Researcher: The target is NADH:FAD oxidoreductase: MTAMHDTHTAMAALSAVIAGETFSQFVDAAEFRGGMRGIAAPVALATTRGPDGPAGLTVTSFCSLSANPPRMLVCVNRDSSTYPVIADARVLALNVLASQHEALAMRFASGDAACRGRARFDEGRWTRLRTGAPVLEDALVGFDCRAVHVHEEGTHGIIVGDVVATTGSGESSPLLYRDGHFVTSTTPAPDGR

The starting nanobody, numbered sequentially along its chain, is: QVQLQESGGGLVQAGGSLRLSCAASGSILSRYDVGWYRQAPGKEREFVAGIFSYGLTDYADSVKGRFTISRDNAKNTVYLQMNSLKPEDTAVYYCAVVPQFDLDFNWRTLKDYDYWGQGTQVTVSS

Computed backbone of the complex, before any changes:
Amino acid sequence: MTAMHDTHTAMAALSAVIAGETFSQFVDAAEFRGGMRGIAAPVALATTRGPDGPAGLTVTSFCSLSANPPRMLVCVNRDSSTYPVIADARVLALNVLASQHEALAMRFASGDAACRGRARFDEGRWTRLRTGAPVLEDALVGFDCRAVHVHEEGTHGIIVGDVVATTGSGESSPLLYRDGHFVTSTTPAPDGR
Amino acid sequence: QVQLQESGGGLVQAGGSLRLSCAASGSILSRYDVGWYRQAPGKEREFVAGIFSYGLTDYADSVKGRFTISRDNAKNTVYLQMNSLKPEDTAVYYCAVVPQFDLDFNWRTLKDYDYWGQGTQVTVSS
């Protein structure tokens, strides 16, 4: 693993030199961010338990990995105080938010001391399924996960979780985030309503 | 391109107040996260206050309760009201704009702001 990683990095650097060109390895960060703002992303709360109580943060970088086995993937900023708690506990819940949860999403994204750590959980109704990670009772859906892989890549940790329990939820509209705004979805009318 | 211009700096006695302004041209600030940062001589630039495009505000612990960030969308301007100023607040103050695409943004650790103003000097005499 380590030797393979070192070889890959060395080969990439050599290939760039052999090509006789120097070019930016990456697109301009502002251009990248501009493109990403056009994407409507679902909003979730990633929550976990730790020795000092529950921890959690708002995330948009999550998706299913597979159904067989049932797995989720989430990217968590390593600078978040929640990241080390997830990495140590090896459990988390992904609480996918519905359109009524905008205030809760803002609460879990806040850096305000009054909304840090366990204080974030003073709002919302929380339960526990199998891992002990907090699960939002009225989430659009909750995925209770055992974290089986944690891989650090630059600014973020990539977390793969086995889904060991889920909530059932009613038919709520999802909470989405696009172009700096919270939005929701509607179903297109079948006959032009 | 976004162009940012800070104003409102100056010399003030300790305990006094100043209001800084960050005005933009070429874009609408209400669509962006806007942060105030400061840099004292010989120090690293540090976070002061931020306002997200969706309205949430955040403050450095050292200024919380004394400083207030706000936005006037009609004037395309973000303000920093600085009350109860201390000599430790002496610095060049910069505004910055980041058109972030996700919700895990952390004002205190970000160094990849896309657009910065030229800065305005604030000097607090003892």
């Amino acid at each position: 693993m380590t030797a393979m990683h070192d070889t890959h990095t060395a080969m990439a650097a050599l290939s760039a030199v052999i090509a006789g060109e120097t070019f930016s390895q990456f697109v301009d960060a502002a251009e990248f961010r501009g493109g990403m703002r056009g994407i409507a992303a679902p909003v979730a709360l990633a929550t976990t338990r730790g020795p000092d109580g529950p921890a959690g943060l708002t995330v948009t970088s999550f998706c299913s990995l597979s159904a067989n086995p049932p797995r989720m993937l989430v990217c968590v900023n390593r600078d978040s105080s929640t990241y080390p708690v997830i990495a140590d506990a090896r459990v988390l819940a992904l609480n996918v938010l519905a359109s009524q949860h905008e205030a809760l999403a803002m609460r879990f994204a806040s850096g305000d001391a009054a909304c840090r750590g366990r204080a974030r959980f003073d709002e919302g109704r929380w339960t526990r399924l199998r891992t002990g990670a907090p699960v939002l009772e009225d989430a659009l859906v909750g995925f209770d996960c055992r974290a089986v892989h944690v891989h650090e890549e630059g600014t973020h940790g990539i977390i793969v979780g086995d889904v060991v329990a889920t909530t059932g939820s009613g038919e709520s509209s999802p909470l989405l985030y696009r172009d700096g705004h919270f939005v929701t979805s509607t179903t297109p009318a079948p006959d032009g309503r | 391109q976004v162009q940012l211009q800070e104003s409102g700096g100056g010399l003030v006695q300790a305990g006094g107040s100043l209001r800084l302004s960050c005005a933009a041209s070429g874009s609408i600030l209400s669509r962006y996260d806007v942060g105030w940062y400061r840099q004292a001589p010989g120090k690293e630039r540090e976070f002061v206050a931020g306002i997200f495009s969706y309205g949430l505000t955040d403050y450095a612990d050292s200024v919380k309760g004394r400083f207030t960030i706000s936005r006037d969308n009609a004037k395309n301007t973000v303000y920093l009201q600085m009350n109860s100023l201390k000599p430790e607040d002496t610095a060049v103050y910069y505004c910055a704009v980041v058109p972030q695409f996700d919700l895990d943004f952390n004002w205190r650790t970000l160094k990849d702001y896309d657009y910065w103003g030229q800065g305005t000097q604030v000097t607090v005499s003892s």

Modeller: All structures and binding effects here are computed, not measured.

Researcher: Does Tyr54Asn in the binder improve complementarity with the target?

Modeller: No, predicted binding is far worse. Tyr54, in CDR2, rests against the target's Met106, Tyr177 and Phe182, whereas the asparagine design has no reliable pose. A short polar amide probably cannot replace an aromatic ring on this hydrophobic patch.

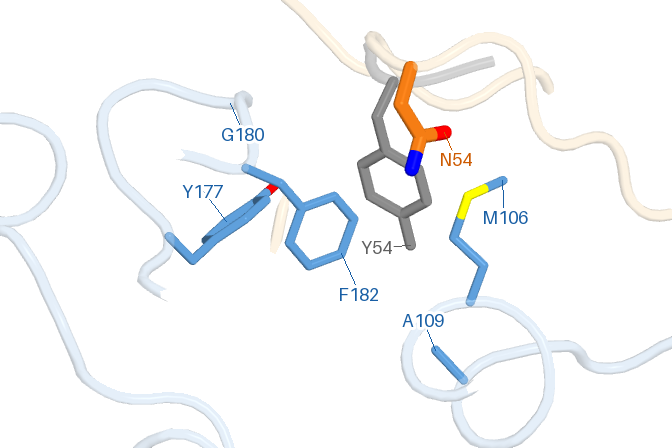
Tyr54Asn is overlaid on the earlier pose near target Met106, Tyr177 and Phe182, with the old side chain gray, the new one orange and target residues blue. Dashes in these pictures mark polar contacts in a single prediction; the text follows the consensus of the predictions, so the two can differ.

Researcher: Does Asp112Thr make the nanobody a weaker binder?

Modeller: Yes, it is predicted to be much weaker than the start. The binder's Asp112, in CDR3, has a backbone hydrogen bond with target Arg33, and after the change the binder cannot be placed with confidence. Threonine has the same backbone atoms, so that bond alone doesn't explain the loss. Aspartate may help through its charge or by shaping the loop.

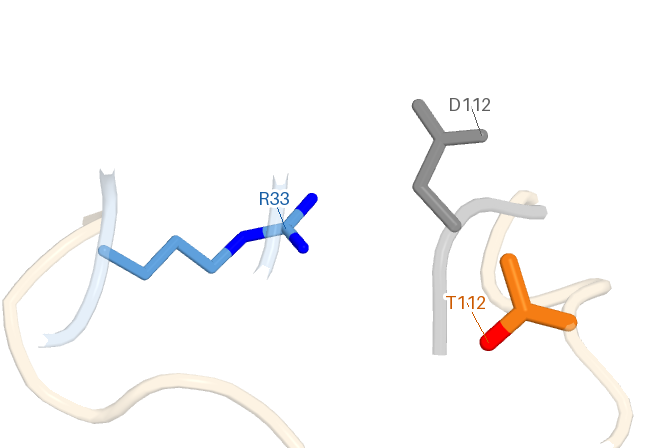
Asp112Thr is overlaid on the earlier pose beside target Arg33.

Researcher: Claim: the Asp58Ile design binds better than the running best. Agree or disagree?

Modeller: Disagree; it is predicted to bind far worse. Asp58, in CDR2, lies against target Gly111, and isoleucine leaves the binding arrangement uncertain. A branched hydrophobic group may fit poorly against this target loop, though the contact says little about why the loss is so large.

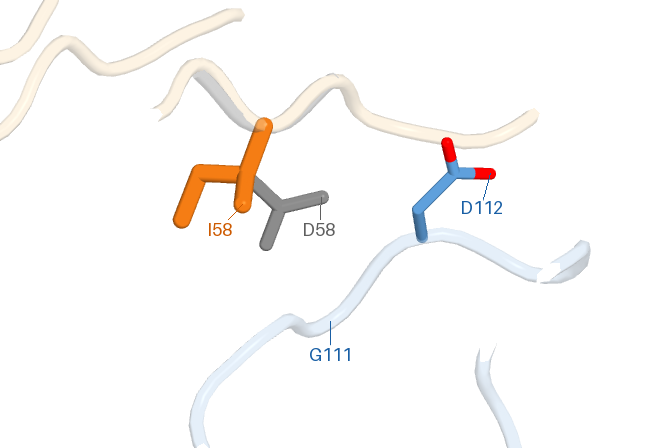
Asp58Ile is overlaid on the earlier pose near target Gly111 and Asp112.

Researcher: Tell me whether Pro99Gly affects binding.

Modeller: It seems to: predicted binding improves, and this becomes the running best. Pro99, in CDR3, sits against target Arg37. Glycine only grazes target Arg33 and Arg37, but the binder's neighbouring Val98 now settles against Arg33. Removing proline's backbone constraint may let the loop lie more comfortably along this helix.

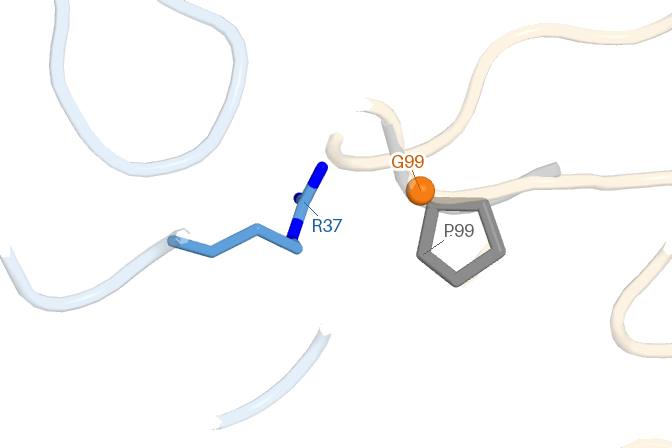
Pro99Gly is shown beside target Arg37.

Researcher: With Gly99 carried forward, does Ser53Leu improve the fit?

Modeller: No, modelled binding worsens sharply. Ser53, in CDR2, nestles against target Gly180 and hydrogen-bonds to its backbone. The leucine design has no dependable pose. Leucine is bulkier and its side chain cannot hydrogen-bond, and either difference could matter.

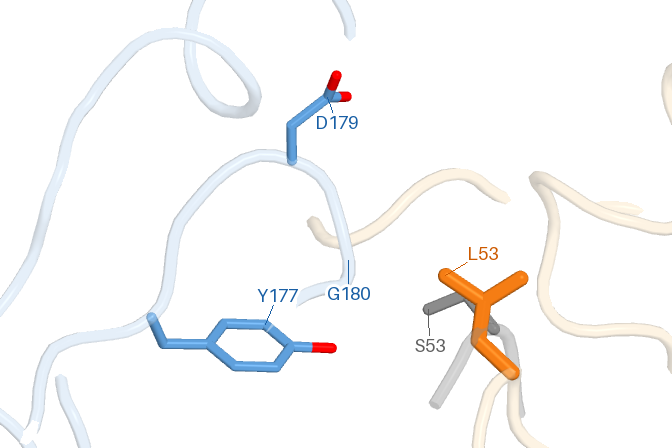
Ser53Leu is shown with target Tyr177, Asp179 and Gly180.

Researcher: Would Arg31Gln make this a weaker binder?

Modeller: Yes, far weaker in the prediction. In the running best, Arg31 of CDR1 has a backbone hydrogen bond with target Arg37; with glutamine, no trustworthy placement emerges. Arg31 also forms a salt bridge with target Asp179 in the starting design, so its charge may matter, but that bridge is absent from the running best and the explanation is tentative.

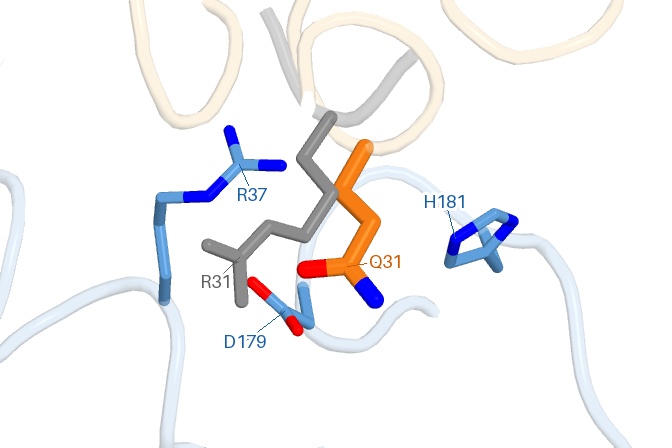
Arg31Gln is shown with target Arg37, Asp179 and His181.

Researcher: Claim: Asp114Leu beats the running best. Agree or disagree?

Modeller: Disagree; computed binding is much worse. Asp114, in CDR3, touches target Ala30 and forms a salt bridge with target Arg33. Leucine cannot pair with that positive charge, which may be why this design has no convincing pose.

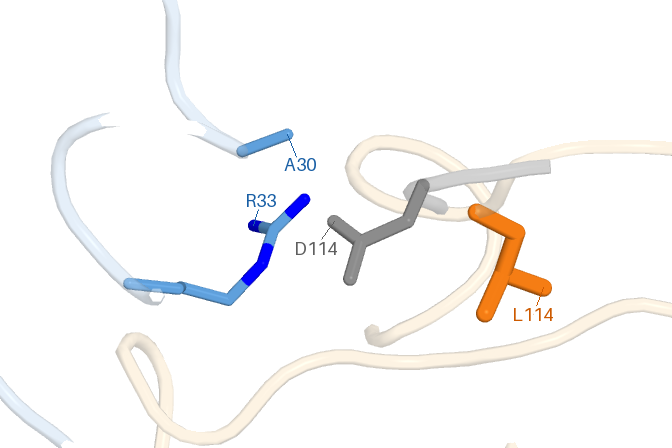
Asp114Leu is overlaid on the earlier pose near target Ala30 and Arg33.

Researcher: Tell me whether Ser53Gln affects binding.

Modeller: It seems to: predicted binding weakens greatly. Serine's hydrogen bond to the backbone of target Gly180 gives way to an uncertain pose. Glutamine can hydrogen-bond too, but its polar group probably reaches too far for this close contact.

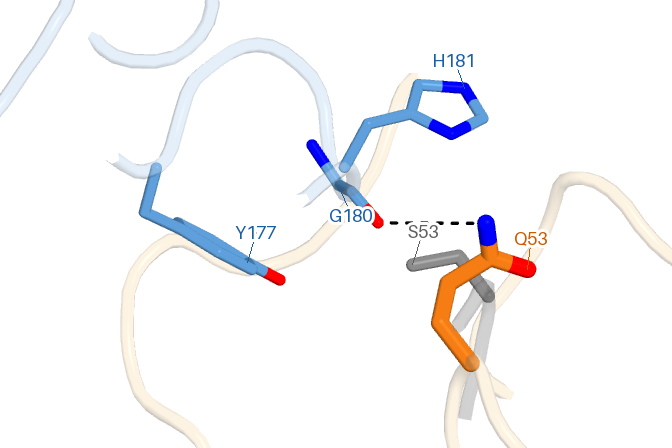
Ser53Gln is shown with target Tyr177, Gly180 and His181.

Researcher: Does Ser53Asn, with its shorter amide, improve complementarity?

Modeller: No, predicted binding again falls far below the running best. There is no reliable pose in which to look for serine's contact with target Gly180. Polarity alone appears insufficient, and the exact reach of the hydroxyl may be what counts.

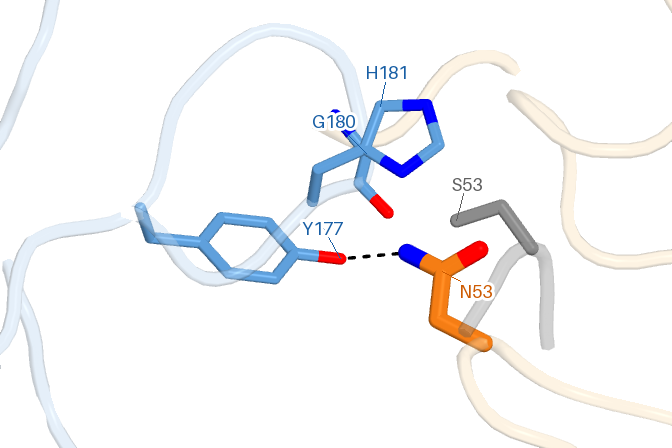
Ser53Asn is shown with target Tyr177, Gly180 and His181.

Researcher: Does Asp104Asn make the binder weaker?

Modeller: Not weaker, just about equivalent in the prediction, so the running best keeps aspartate. Asp104, in CDR3, lies against target Asn77, shares hydrogen bonds with it involving the backbone, and also hydrogen-bonds to target His156. Asparagine only brushes target Leu57, Thr58, Val59 and Asn77. Those bonds may bring little net gain, perhaps because a carboxylate is costly to take out of water.

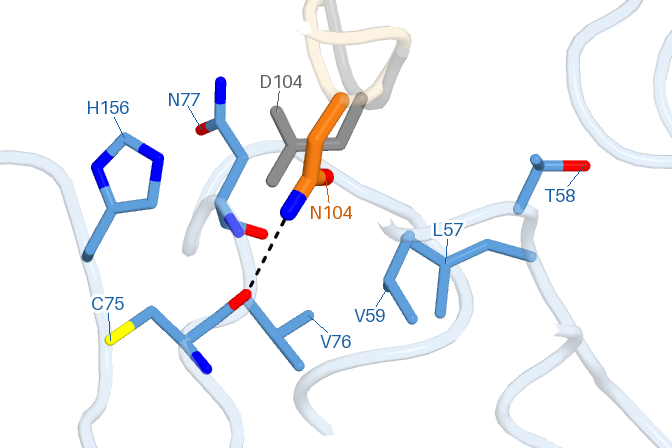
Asp104Asn is shown with target Leu57, Thr58, Val59, Asn77 and His156.

Researcher: Claim: Ser53Gly gives a better binder than the running best. Agree or disagree?

Modeller: Disagree; it is expected to bind far worse, and its placement is uncertain. Glycine cannot crowd target Gly180, so bulk is not the whole story at this position. It lacks the hydroxyl that bonds to that residue's backbone, and it may also loosen CDR2.

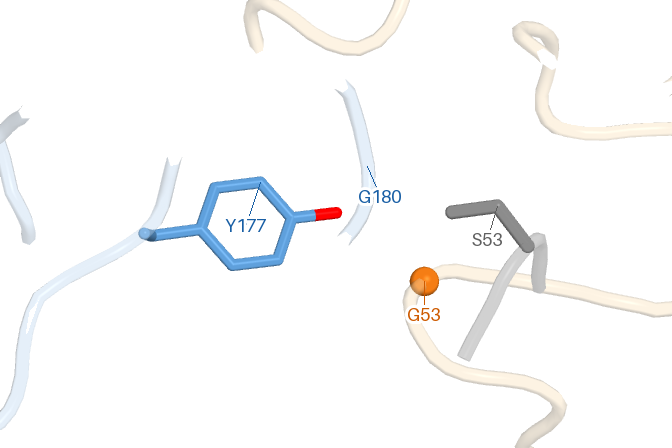
Ser53Gly is shown with target Tyr177 and Gly180.

Researcher: Tell me whether Asp114Met affects binding.

Modeller: It seems to: modelled binding weakens. Methionine holds no steady contact, giving up target Ala30 and the salt bridge to target Arg33. Elsewhere, binder Val98 leaves Arg33 and binder Phe101 leaves target Arg37, while the binder's Tyr32 and Tyr115 pick up Arg37 and Ala30 respectively. The new packing apparently doesn't compensate. The loss is smaller than with leucine, but both suggest that the negative charge matters.

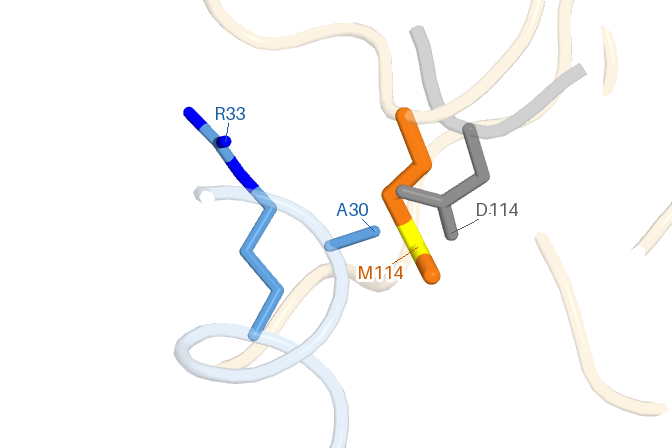
Asp114Met is shown with target Ala30 and Arg33.

Researcher: Does Val98Gln improve complementarity at the interface?

Modeller: No, predicted binding worsens. Val98, in CDR3, leans on target Arg33, whereas glutamine finds no lasting contact. A compact nonpolar side chain may suit the hydrocarbon stretch of that arginine better than a flexible polar one.

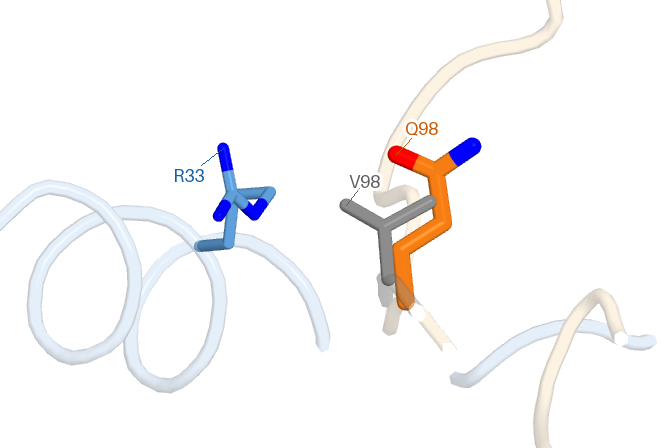
Val98Gln is shown beside target Arg33.

Researcher: Would Tyr54Phe make this a weaker binder?

Modeller: Not weaker; it is predicted to be stronger, and Phe54 joins Gly99 in the running best. Phenylalanine keeps tyrosine's packing against target Met106, Tyr177 and Phe182, while binder Leu103 loses touch with target Thr60. The contacts don't explain the gain, though this hydrophobic patch may prefer a ring without a hydroxyl. Together with Tyr54Asn, the result suggests that the ring is the useful part.

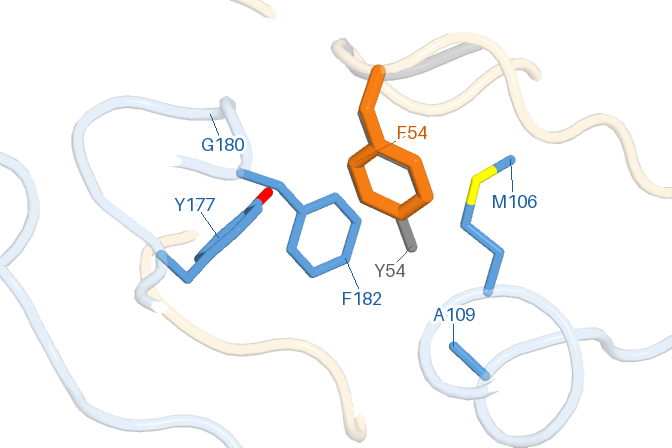
Tyr54Phe is shown with target Met106, Tyr177 and Phe182.

Researcher: Claim: the Gly99Tyr design binds better than the running best. Agree or disagree?

Modeller: Agree, it is predicted to bind better, and it becomes the running best. Where glycine hardly reaches the target, tyrosine packs against target Arg33, Arg37 and Asp179 and hydrogen-bonds to the backbone of Asp179. Binder Phe101 loses its contact with Arg37, and binder Arg31 comes close to that same positive charge, but these costs seem to be outweighed. Aromatic rings pair well with arginine, and tyrosine adds a polar tip. Glycine's earlier advantage therefore probably comes from removing proline more than from being small.

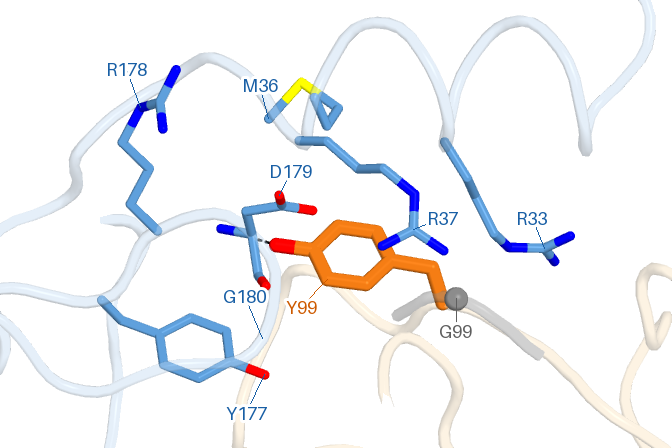
Gly99Tyr is shown with target Arg33, Arg37 and Asp179.

Researcher: With Phe54 and Tyr99 in place, tell me whether Ser53Glu affects binding.

Modeller: It seems to: predicted binding weakens greatly. Glutamate still touches target Gly180 and gains a salt bridge with target Arg37 and a hydrogen bond to target His181, but serine's bond to the Gly180 backbone is gone. Binder Arg31 loses its backbone bond with Arg37, and binder Leu56 leaves target Ala109. Binder Tyr99 trades its packing on target Arg33 for a backbone hydrogen bond to it, a contact with target Gly34 and a hydrogen bond to Arg37. The new interactions look attractive, but they apparently cannot make up for the lost serine bond and the disturbed neighbours.

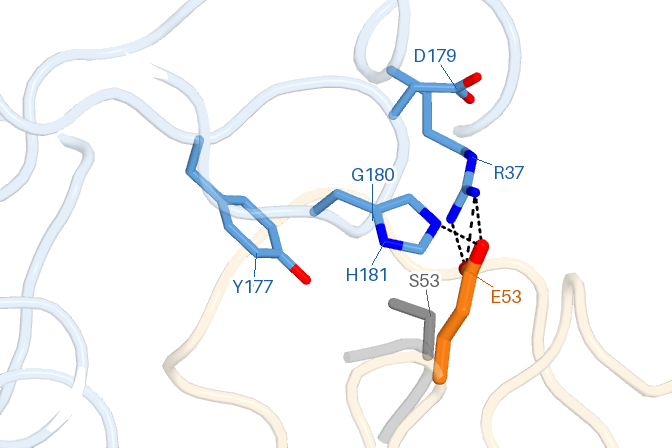
Ser53Glu is shown with target Arg37, Gly180 and His181.

Researcher: Which design is best overall?

Modeller: The one carrying Tyr54Phe and Pro99Tyr, the latter reached by way of glycine. It is predicted to bind far better than the start, with a confidently modelled interface.

Its sequence is: QVQLQESGGGLVQAGGSLRLSCAASGSILSRYDVGWYRQAPGKEREFVAGIFSFGLTDYADSVKGRFTISRDNAKNTVYLQMNSLKPEDTAVYYCAVVYQFDLDFNWRTLKDYDYWGQGTQVTVSS

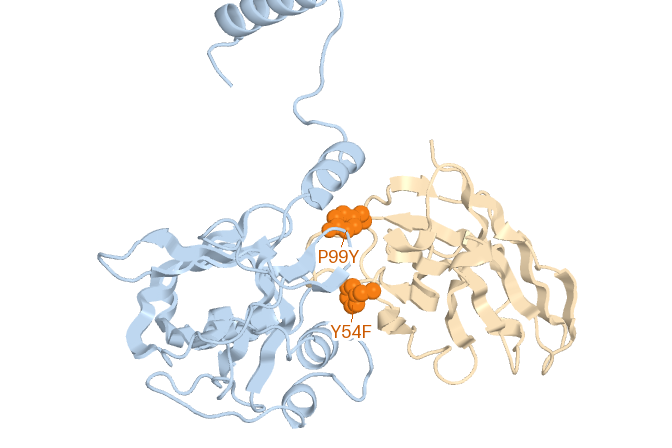
The whole final complex is shown with the target pale blue, the binder pale orange and the side chains changed by Tyr54Phe and Pro99Tyr as orange spheres.

Researcher: What does this target want from a binder?

Modeller: In CDR2, the predictions favor an aromatic ring at position 54 against target Met106, Tyr177 and Phe182, with phenylalanine ahead of tyrosine. Beside it they favor serine at 53, bonded to the backbone of target Gly180. Every replacement tried there, whether smaller, hydrophobic, amide or acidic, fares far worse.

Along the target helix bearing Arg33 and Arg37, they favor compact, nonpolar Val98, aromatic Tyr99 and negatively charged Asp114 in the binder. They also favor keeping the binder's Arg31, Asp58 and Asp112, though each case rests on a single replacement. Binder position 104 accepts either aspartate or asparagine. The binder's Phe101 packs against target Phe32 and Met36, and its Leu103 against target Thr58, Thr60, Tyr177 and Phe182, but their importance is untested.

The predictions argue against proline at binder position 99, polar amides at 54 or 98, hydrophobic side chains at 114, and trading away Ser53, even for a new salt bridge.